Client: What is the starting design, and how does it sit on its target?

Consultant: It is a nanobody against a cupin 2 conserved barrel domain-containing protein from a Candidatus Levybacteria bacterium. Every structure and binding effect here is predicted by computation, not measured.

Client: These are the sequences, each numbered sequentially rather than by an antibody scheme.

Target: MAERIEKDGVLFAIIHRKDDWAEGLDFITPDELFLQVGTFWYEEGKRCKPHQHIFNKRPNHLTQECNIVLSGSLCVTLYDEGCEFRSVILNAGDLMVMIAGGHGFEILEPDTKIVECKNGPFISVEKDKKPILTYLCGQGAT

Nanobody: DVQLVESGGGLVQPGGSLRLSCAASESNFGRHNYAWYRQGPGEQRELVAVITMSGETKYADSVKGRFTISRDNAKNMVYLLMSNLRPEDTAVYYCNRLGSGPWGQGTQVTVSS

Here is the predicted structure of the unmutated complex.
């Protein structure tokens, strides 16, 4: 079962480990997210009826990501208002949906390959993201 | 800048044990991920073990089941307990924030048959 990473009532991320697979269709993201992620695992011979998506205008004002680790490993750190609050290790077969807040990652092994899916359109780096200034973390420092 | 000082290396027989220590002089130690690396003679530096701020760990396959990484956030310390040591574990061992440089001097571990 996928893990939800929440802090102060905000959903920051969802982790689906390689051992979390359920038979059938499993939508692991809440419906209101701008990026939807589901898994499906059917027996050989299952037929899914052909279909086509129709026009549907949706507001979309925050980039969300799904990172799928194909090989190797990755350490992902999550930030809330510039402060690290959780780090997780992802291995081959794991995926993580980045929903809110900031994140950074470090590659842990050679030959680490990751697919990243994001909602778009992409305009520019400057319009999409900003650096996290971690030296400003730590309320009460004097 | 972070300063990390490795200690606890030495000469040990095959099959022996050794505990390495890493003293970090930084604020917010508990919000950082740390790792042990090693570099053998004529080899490239390789990641040995990782411990996250959340306590998750990962090990290189070559040391899995023999080495244990741990941390003490009250003392700003990271440790590597090495058991059942083999000659191929001979290396300079380095502690650092995960993904960081520059490197310190390290601590030499020599496993002599």
């Amino acid at each position: 079962m996928a893990e939800r990473i929440e802090k102060d009532g905000v959903l920051f991320a969802i982790i689906h480990r390689k051992d979390d697979w359920a038979e059938g269709l499993d939508f692991i993201t809440p419906d209101e997210l701008f990026l939807q992620v589901g898994t499906f695992w059917y027996e050989e011979g299952k037929r899914c009826k052909p279909h086509q998506h129709i026009f549907n205008k949706r507001p979309n004002h925050l980039t969300q990501e799904c990172n799928i680790v194909l090989s190797g490993s990755l350490c992902v750190t999550l930030y809330d208002e510039g402060c690290e609050f959780r780090s997780v290790i992802l291995n081959a077969g794991d995926l993580m949906v980045m929903i809110a807040g900031g994140h950074g990652f470090e590659i842990l092994e050679p030959d680490t390959k990751i697919v990243e899916c994001k909602n778009g359109p992409f305009i520019s780096v400057e319009k999409d993201k900003k650096p996290i200034l971690t030296y400003l973390c730590g309320q009460g420092a004097t | 800048d972070v300063q990390l000082v490795e200690s606890g290396g030495g000469l040990v027989q095959p099959g022996g044990s050794l505990r390495l220590s890493c003293a970090a002089s930084e604020s917010n130690f508990g919000r950082h991920n740390y790792a042990w690396y090693r570099q053998g003679p004529g080899e490239q530096r390789e990641l040995v073990a990782v411990i996250t701020m959340s306590g998750e760990t990962k090990y290189a396959d070559s040391v899995k089941g023999r080495f244990t990484i741990s941390r003490d956030n009250a003392k700003n310390m990271v440790y590597l307990l090495m058991s059942n040591l083999r000659p191929e574990d001979t290396a300079v061992y380095y502690c650092n924030r995960l993904g960081s440089g520059p490197w310190g001097q390290g601590t030499q571990v020599t496993v002599s048959s």

Consultant: The nanobody's CDR2 lies along the target strand from Glu84 to Ile89. CDR1 reaches the target's Thr77, Glu84, Ser87 and Cys137, while framework Leu47 and CDR3's Leu98 meet target Leu108.

Client: The first trial changes His32 to Lys in CDR1, with Gly99 to Asp and Gly101 to Thr in CDR3. How does it fare?

Consultant: The calculation favors it, and all three enter the baseline. His32 only grazes target Glu84, whereas Lys forms a salt bridge with it. Position 99 still just brushes target Glu106, 101 makes no lasting contact, and binder Val50 gains packing on target Leu108. The charge pair plausibly helps, but no change is isolated.

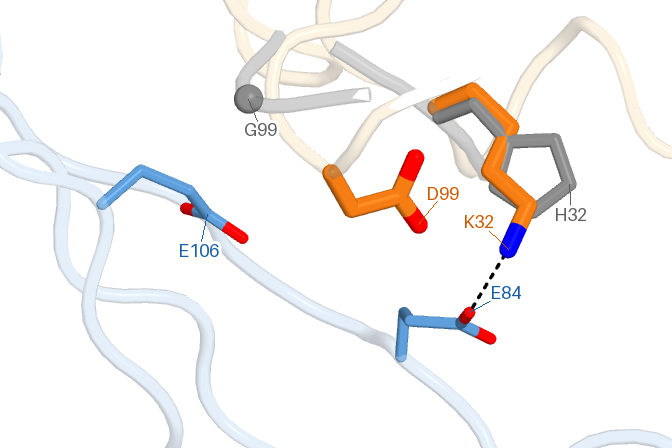
His32 to Lys and Gly99 to Asp near target Glu84 and Glu106, with old side chains gray, new ones orange and target residues blue. In every panel, a dashed line is a polar contact in that particular model; the text follows the consensus of the predictions, so the two can differ.

Client: What about Asn33 to His, in CDR1?

Consultant: It is strongly disfavored, with no reliable pose. Asn hydrogen-bonds to the target's Thr77 and Ser87, and a bulkier ring probably cannot reproduce that geometry.

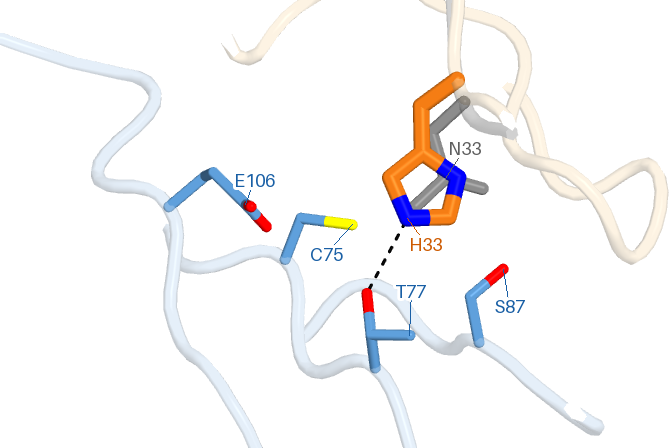
Asn33 to His, with target Cys75, Thr77, Ser87 and Glu106.

Client: And Lys32 to Tyr?

Consultant: The calculation disfavors it heavily. The salt bridge to target Glu84 goes, and neutral Tyr finds no stable contact, although binder Arg31 gains packing on target Cys137. That suggests the positive charge matters.

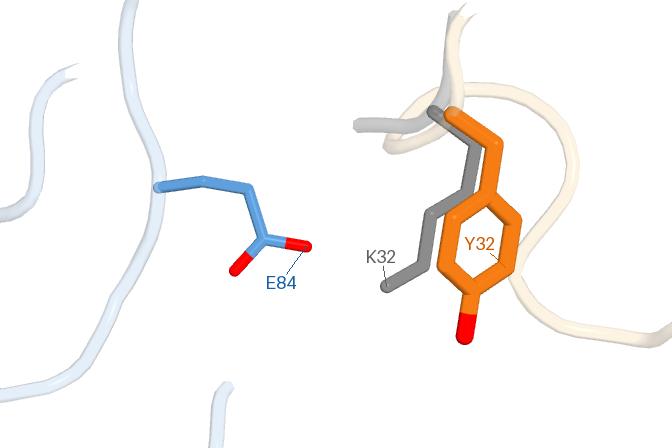
Lys32 to Tyr, with target Glu84.

Client: Suppose Thr52 goes to Met and Lys58 to Thr in CDR2, with Asp99 to Lys?

Consultant: That is strongly disfavored, and the placement becomes uncertain. In the baseline, Thr52 rests against target Ser87 and Ile89, while Lys58 hydrogen-bonds to target Asn91 and pairs with Glu109. Met might crowd the strand and Thr fall short, but the causes cannot be separated.

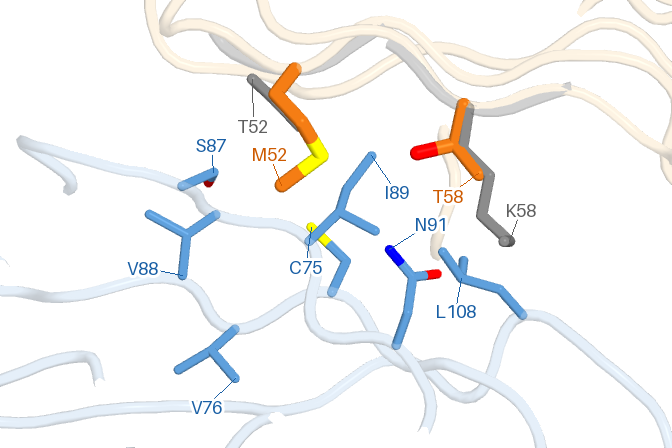
Lys58 to Thr and Thr52 to Met, laid onto the baseline pose, near target Ser87, Ile89 and Asn91.

Client: How does Leu98 to Val do in CDR3?

Consultant: It is disfavored. Leu touches the target's Cys75, Glu106 and Leu108; Val keeps only Glu106, apparently too short for the hydrophobic pair. Binder Asp99 also presses against the like-charged Glu106, and binder Arg31 loses the baseline's salt bridge to target Glu84.

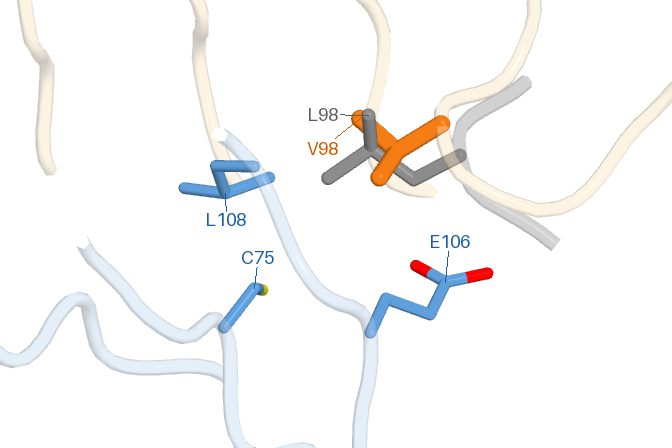
Leu98 to Val, with target Cys75, Glu106 and Leu108.

Client: And Leu98 to Phe?

Consultant: The calculation strongly disfavors it and settles on no dependable pose. Taken with Val, this suggests the patch around target Cys75 and Leu108 needs a particular size and shape, beyond hydrophobicity.

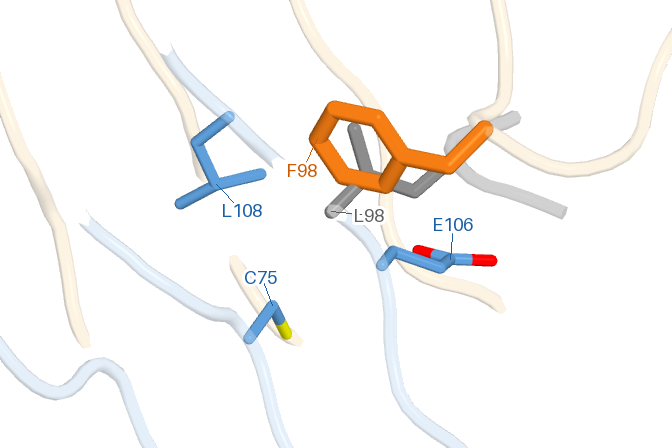
Leu98 to Phe, with target Cys75, Glu106 and Leu108.

Client: What happens with Arg31 to Lys in CDR1, Lys58 to Arg and Asp99 to Asn?

Consultant: The set is heavily disfavored, leaving the pose unresolved. Baseline Arg31 and Lys58 pair with target Glu84 and Glu109 respectively. Both stay positive, so preserving those charges is not enough here, though the responsible change is unknown.

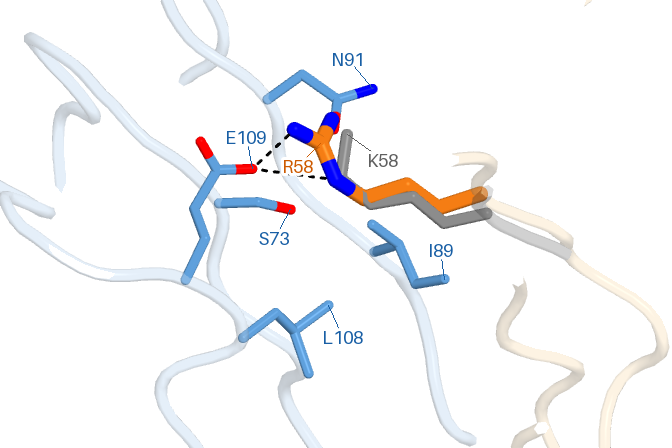
Lys58 to Arg, with target Ser73, Ile89, Asn91, Leu108 and Glu109.

Client: Next is Lys32 to Arg, with Glu56 to Gln and Thr57 to Ile in CDR2.

Consultant: The calculation strongly disfavors this, giving no trustworthy placement. Baseline Glu56 bridges to the target's Arg17 and Arg86 and hydrogen-bonds to the Ile89 backbone, while Thr57 hardly meets the target. Neutral Gln cannot form salt bridges, a plausible cost, though not tested alone.

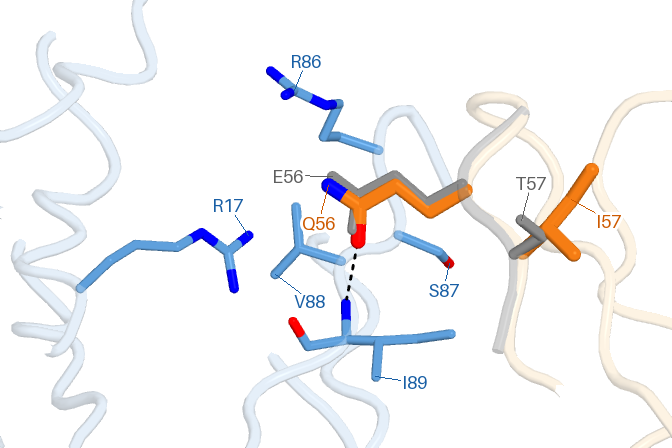
Glu56 to Gln and Thr57 to Ile, near target Arg17, Arg86 and Ile89.

Client: What of Thr57 to Ser, Lys58 to Thr and Leu98 to Ile?

Consultant: They are sharply disfavored together, with no credible pose. Thr shortens the reach toward target Glu109, and Ile moves the branch of a side chain that meets target Cys75 and Leu108. Either could hurt.

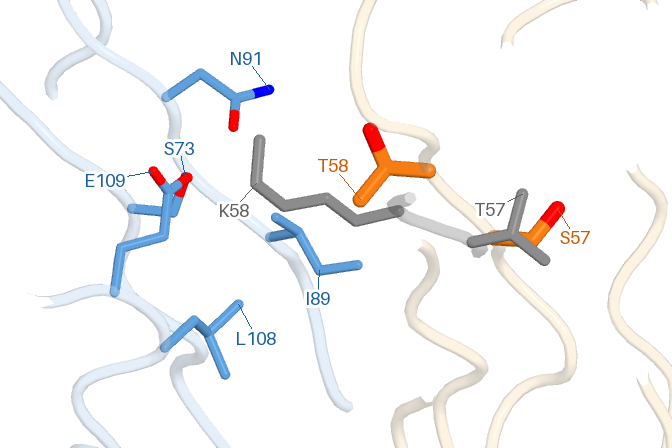
Lys58 to Thr and Thr57 to Ser, near target Ile89, Asn91 and Glu109.

Client: And Lys58 to Trp?

Consultant: This is favored by the calculation and joins the baseline. Trp gives up the bonds to target Asn91 and Glu109, but keeps packing on Ser73, Ile89 and Glu109, adds Leu108, and hydrogen-bonds to Ser73. A broad ring covering hydrophobic surface seems to outweigh the salt bridge.

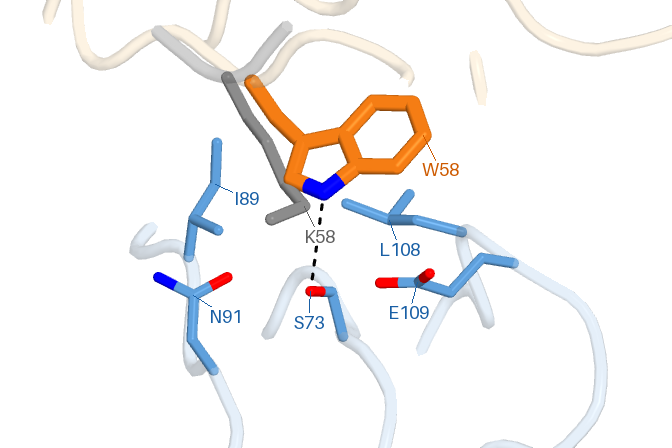
Lys58 to Trp, with target Ser73, Ile89, Asn91, Leu108 and Glu109.

Client: How about Gly30 to Ser and Arg31 to Pro in CDR1, plus Ser54 to Asn in CDR2?

Consultant: The calculation is about indifferent, so the baseline stays. Position 30 remains out of contact, and Pro loses the salt bridge to target Glu84. Where Ser54 only skims the strand, Asn packs on target Arg86 and hydrogen-bonds to the Ser87 backbone. Binder Glu56 loses its packing on target Val88. Gains and losses may cancel.

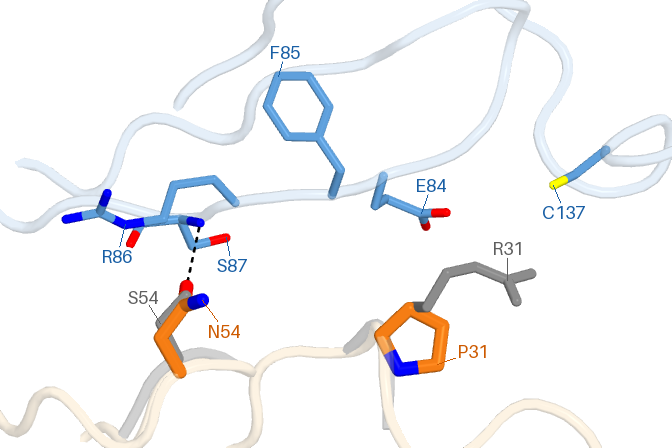
Ser54 to Asn and Arg31 to Pro, near target Glu84, Arg86 and Ser87.

Client: What does Val50 to Ile do in CDR2?

Consultant: It is strongly disfavored. Val lightly touches target Ile89 and Leu108 in this baseline, and Ile packs against Leu108. The contacts do not explain the penalty.

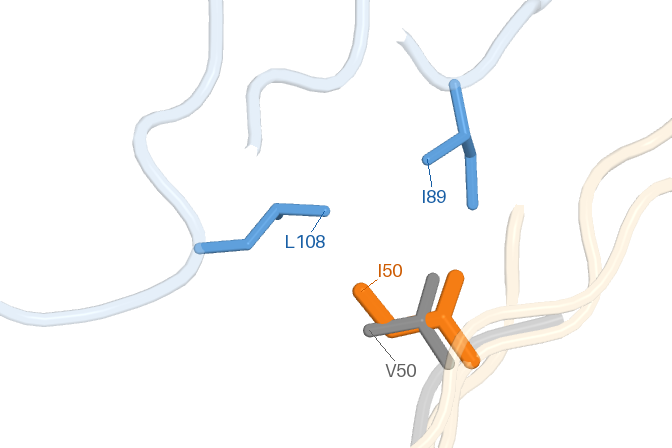
Val50 to Ile, with target Ile89 and Leu108.

Client: And Asn33 to Leu?

Consultant: The calculation heavily disfavors it, and no firm pose emerges. Leu is close to Asn in size but cannot hydrogen-bond to target Thr77 and Ser87. Together with His, this suggests both polarity and shape count.

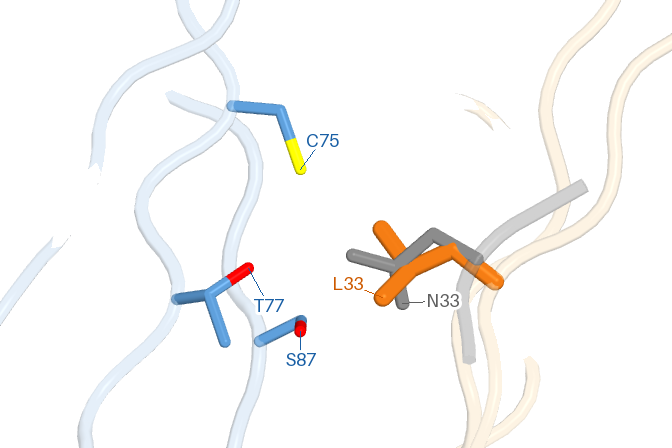
Asn33 to Leu, with target Cys75, Thr77 and Ser87.

Client: Then Thr52 to Leu and Met53 to His in CDR2, with Asp99 to Asn?

Consultant: That combination is strongly disfavored and cannot be placed with confidence. Flexible Met53 lies along target Glu84 through Ser87, beside compact Thr52. A rigid ring or a larger neighbor could spoil that fit, but neither is isolated.

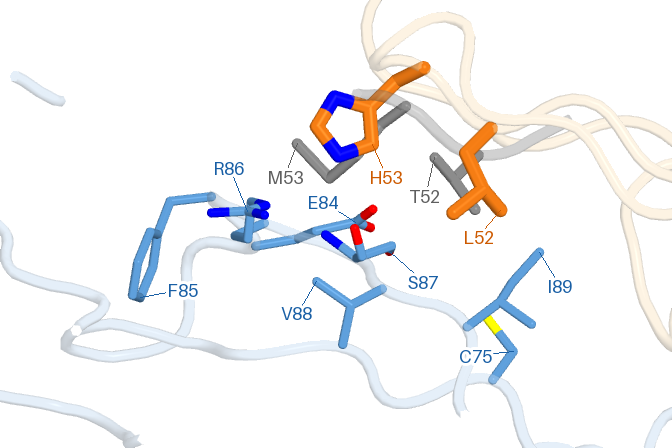
Met53 to His and Thr52 to Leu, along the target strand from Glu84 to Ile89.

Client: What about Gly55 to Leu, in CDR2?

Consultant: The calculation favors it, and it is carried into the baseline. Neither residue makes lasting target contact, but binder Thr52 gains a hydrogen bond to the backbone of target Ser87. The benefit may be indirect, through the loop's shape.

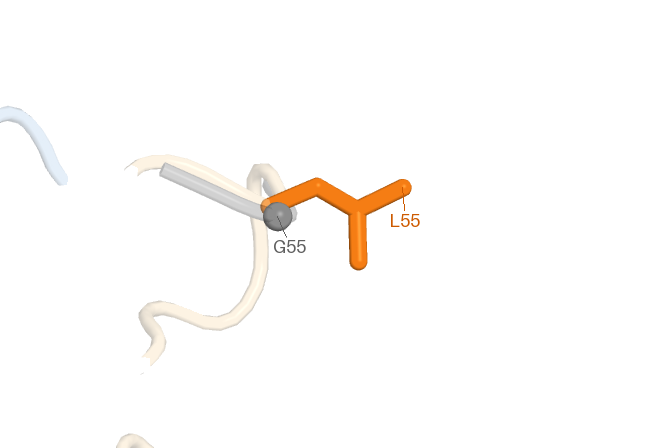
Gly55 to Leu, with no target residue close enough to draw.

Client: And Asp99 to Lys by itself?

Consultant: It is disfavored. Lys packs on target Glu106, which Asp only brushes, but forms no salt bridge, and binder Arg31 loses its packing and charge pairing with target Glu84. That distant loss may outweigh the added contact.

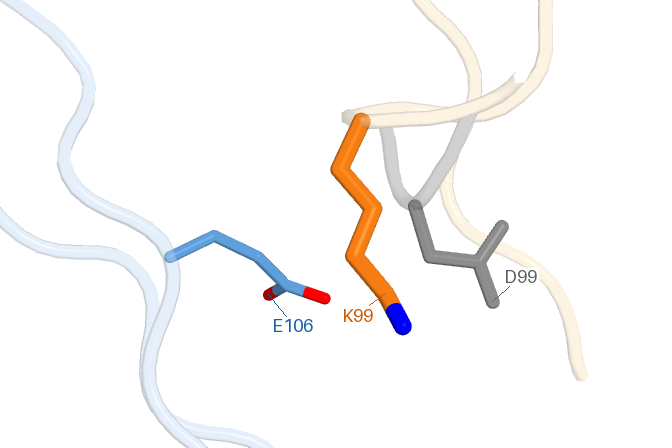
Asp99 to Lys, with target Glu106.

Client: How does Ser54 to Ile fare?

Consultant: It is strongly disfavored by the calculation, with no convincing pose. In this baseline Ser hydrogen-bonds to the backbone of target Ser87. Asn also makes that bond, so the site probably suits a small polar side chain over a branched hydrophobic one.

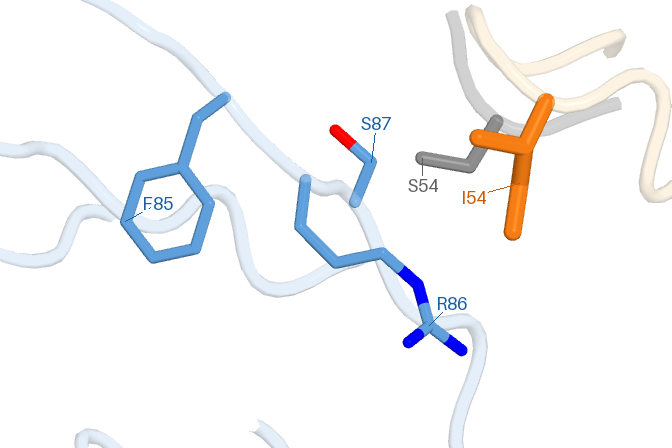
Ser54 to Ile, with target Phe85, Arg86 and Ser87.

Client: Which design comes out best overall?

Consultant: The one carrying His32 to Lys, Gly55 to Leu, Lys58 to Trp, Gly99 to Asp and Gly101 to Thr. The calculation strongly favors it over the start, though its predicted interface is only moderately confident.

Final sequence: DVQLVESGGGLVQPGGSLRLSCAASESNFGRKNYAWYRQGPGEQRELVAVITMSLETWYADSVKGRFTISRDNAKNMVYLLMSNLRPEDTAVYYCNRLDSTPWGQGTQVTVSS

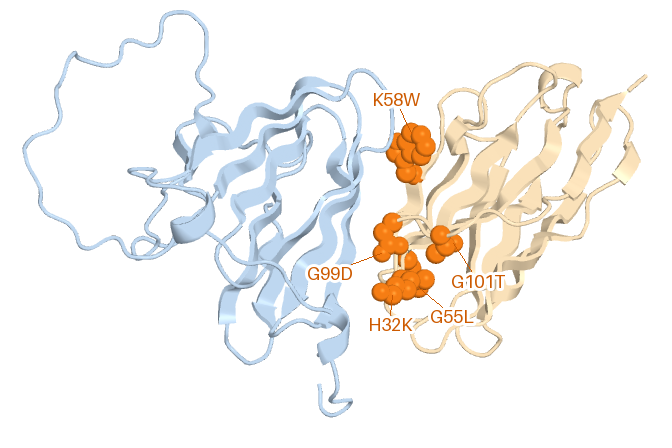
The final complex, target pale blue and nanobody pale orange, with side chains that differ from the start as orange spheres.

Client: So what does this target want from a binder?

Consultant: The predictions favor Lys32 facing target Glu84, Asn33 bonding to target Thr77 and Ser87, and a small polar residue at 54 for the Ser87 backbone. Around target Leu108 they favor Trp58, Leu98 and Val50, and away from the contact surface, Leu over Gly at 55.

The binder's Thr52, Met53 and Glu56 also carry the interface, with Glu56 pairing with target Arg17 and Arg86, though each is only changed in combination. Binder Arg31 appears replaceable in at least one setting. The predictions argue against Tyr at 32, His or Leu at 33, Ile at 50 or 54, Val or Phe at 98, and Lys at 99.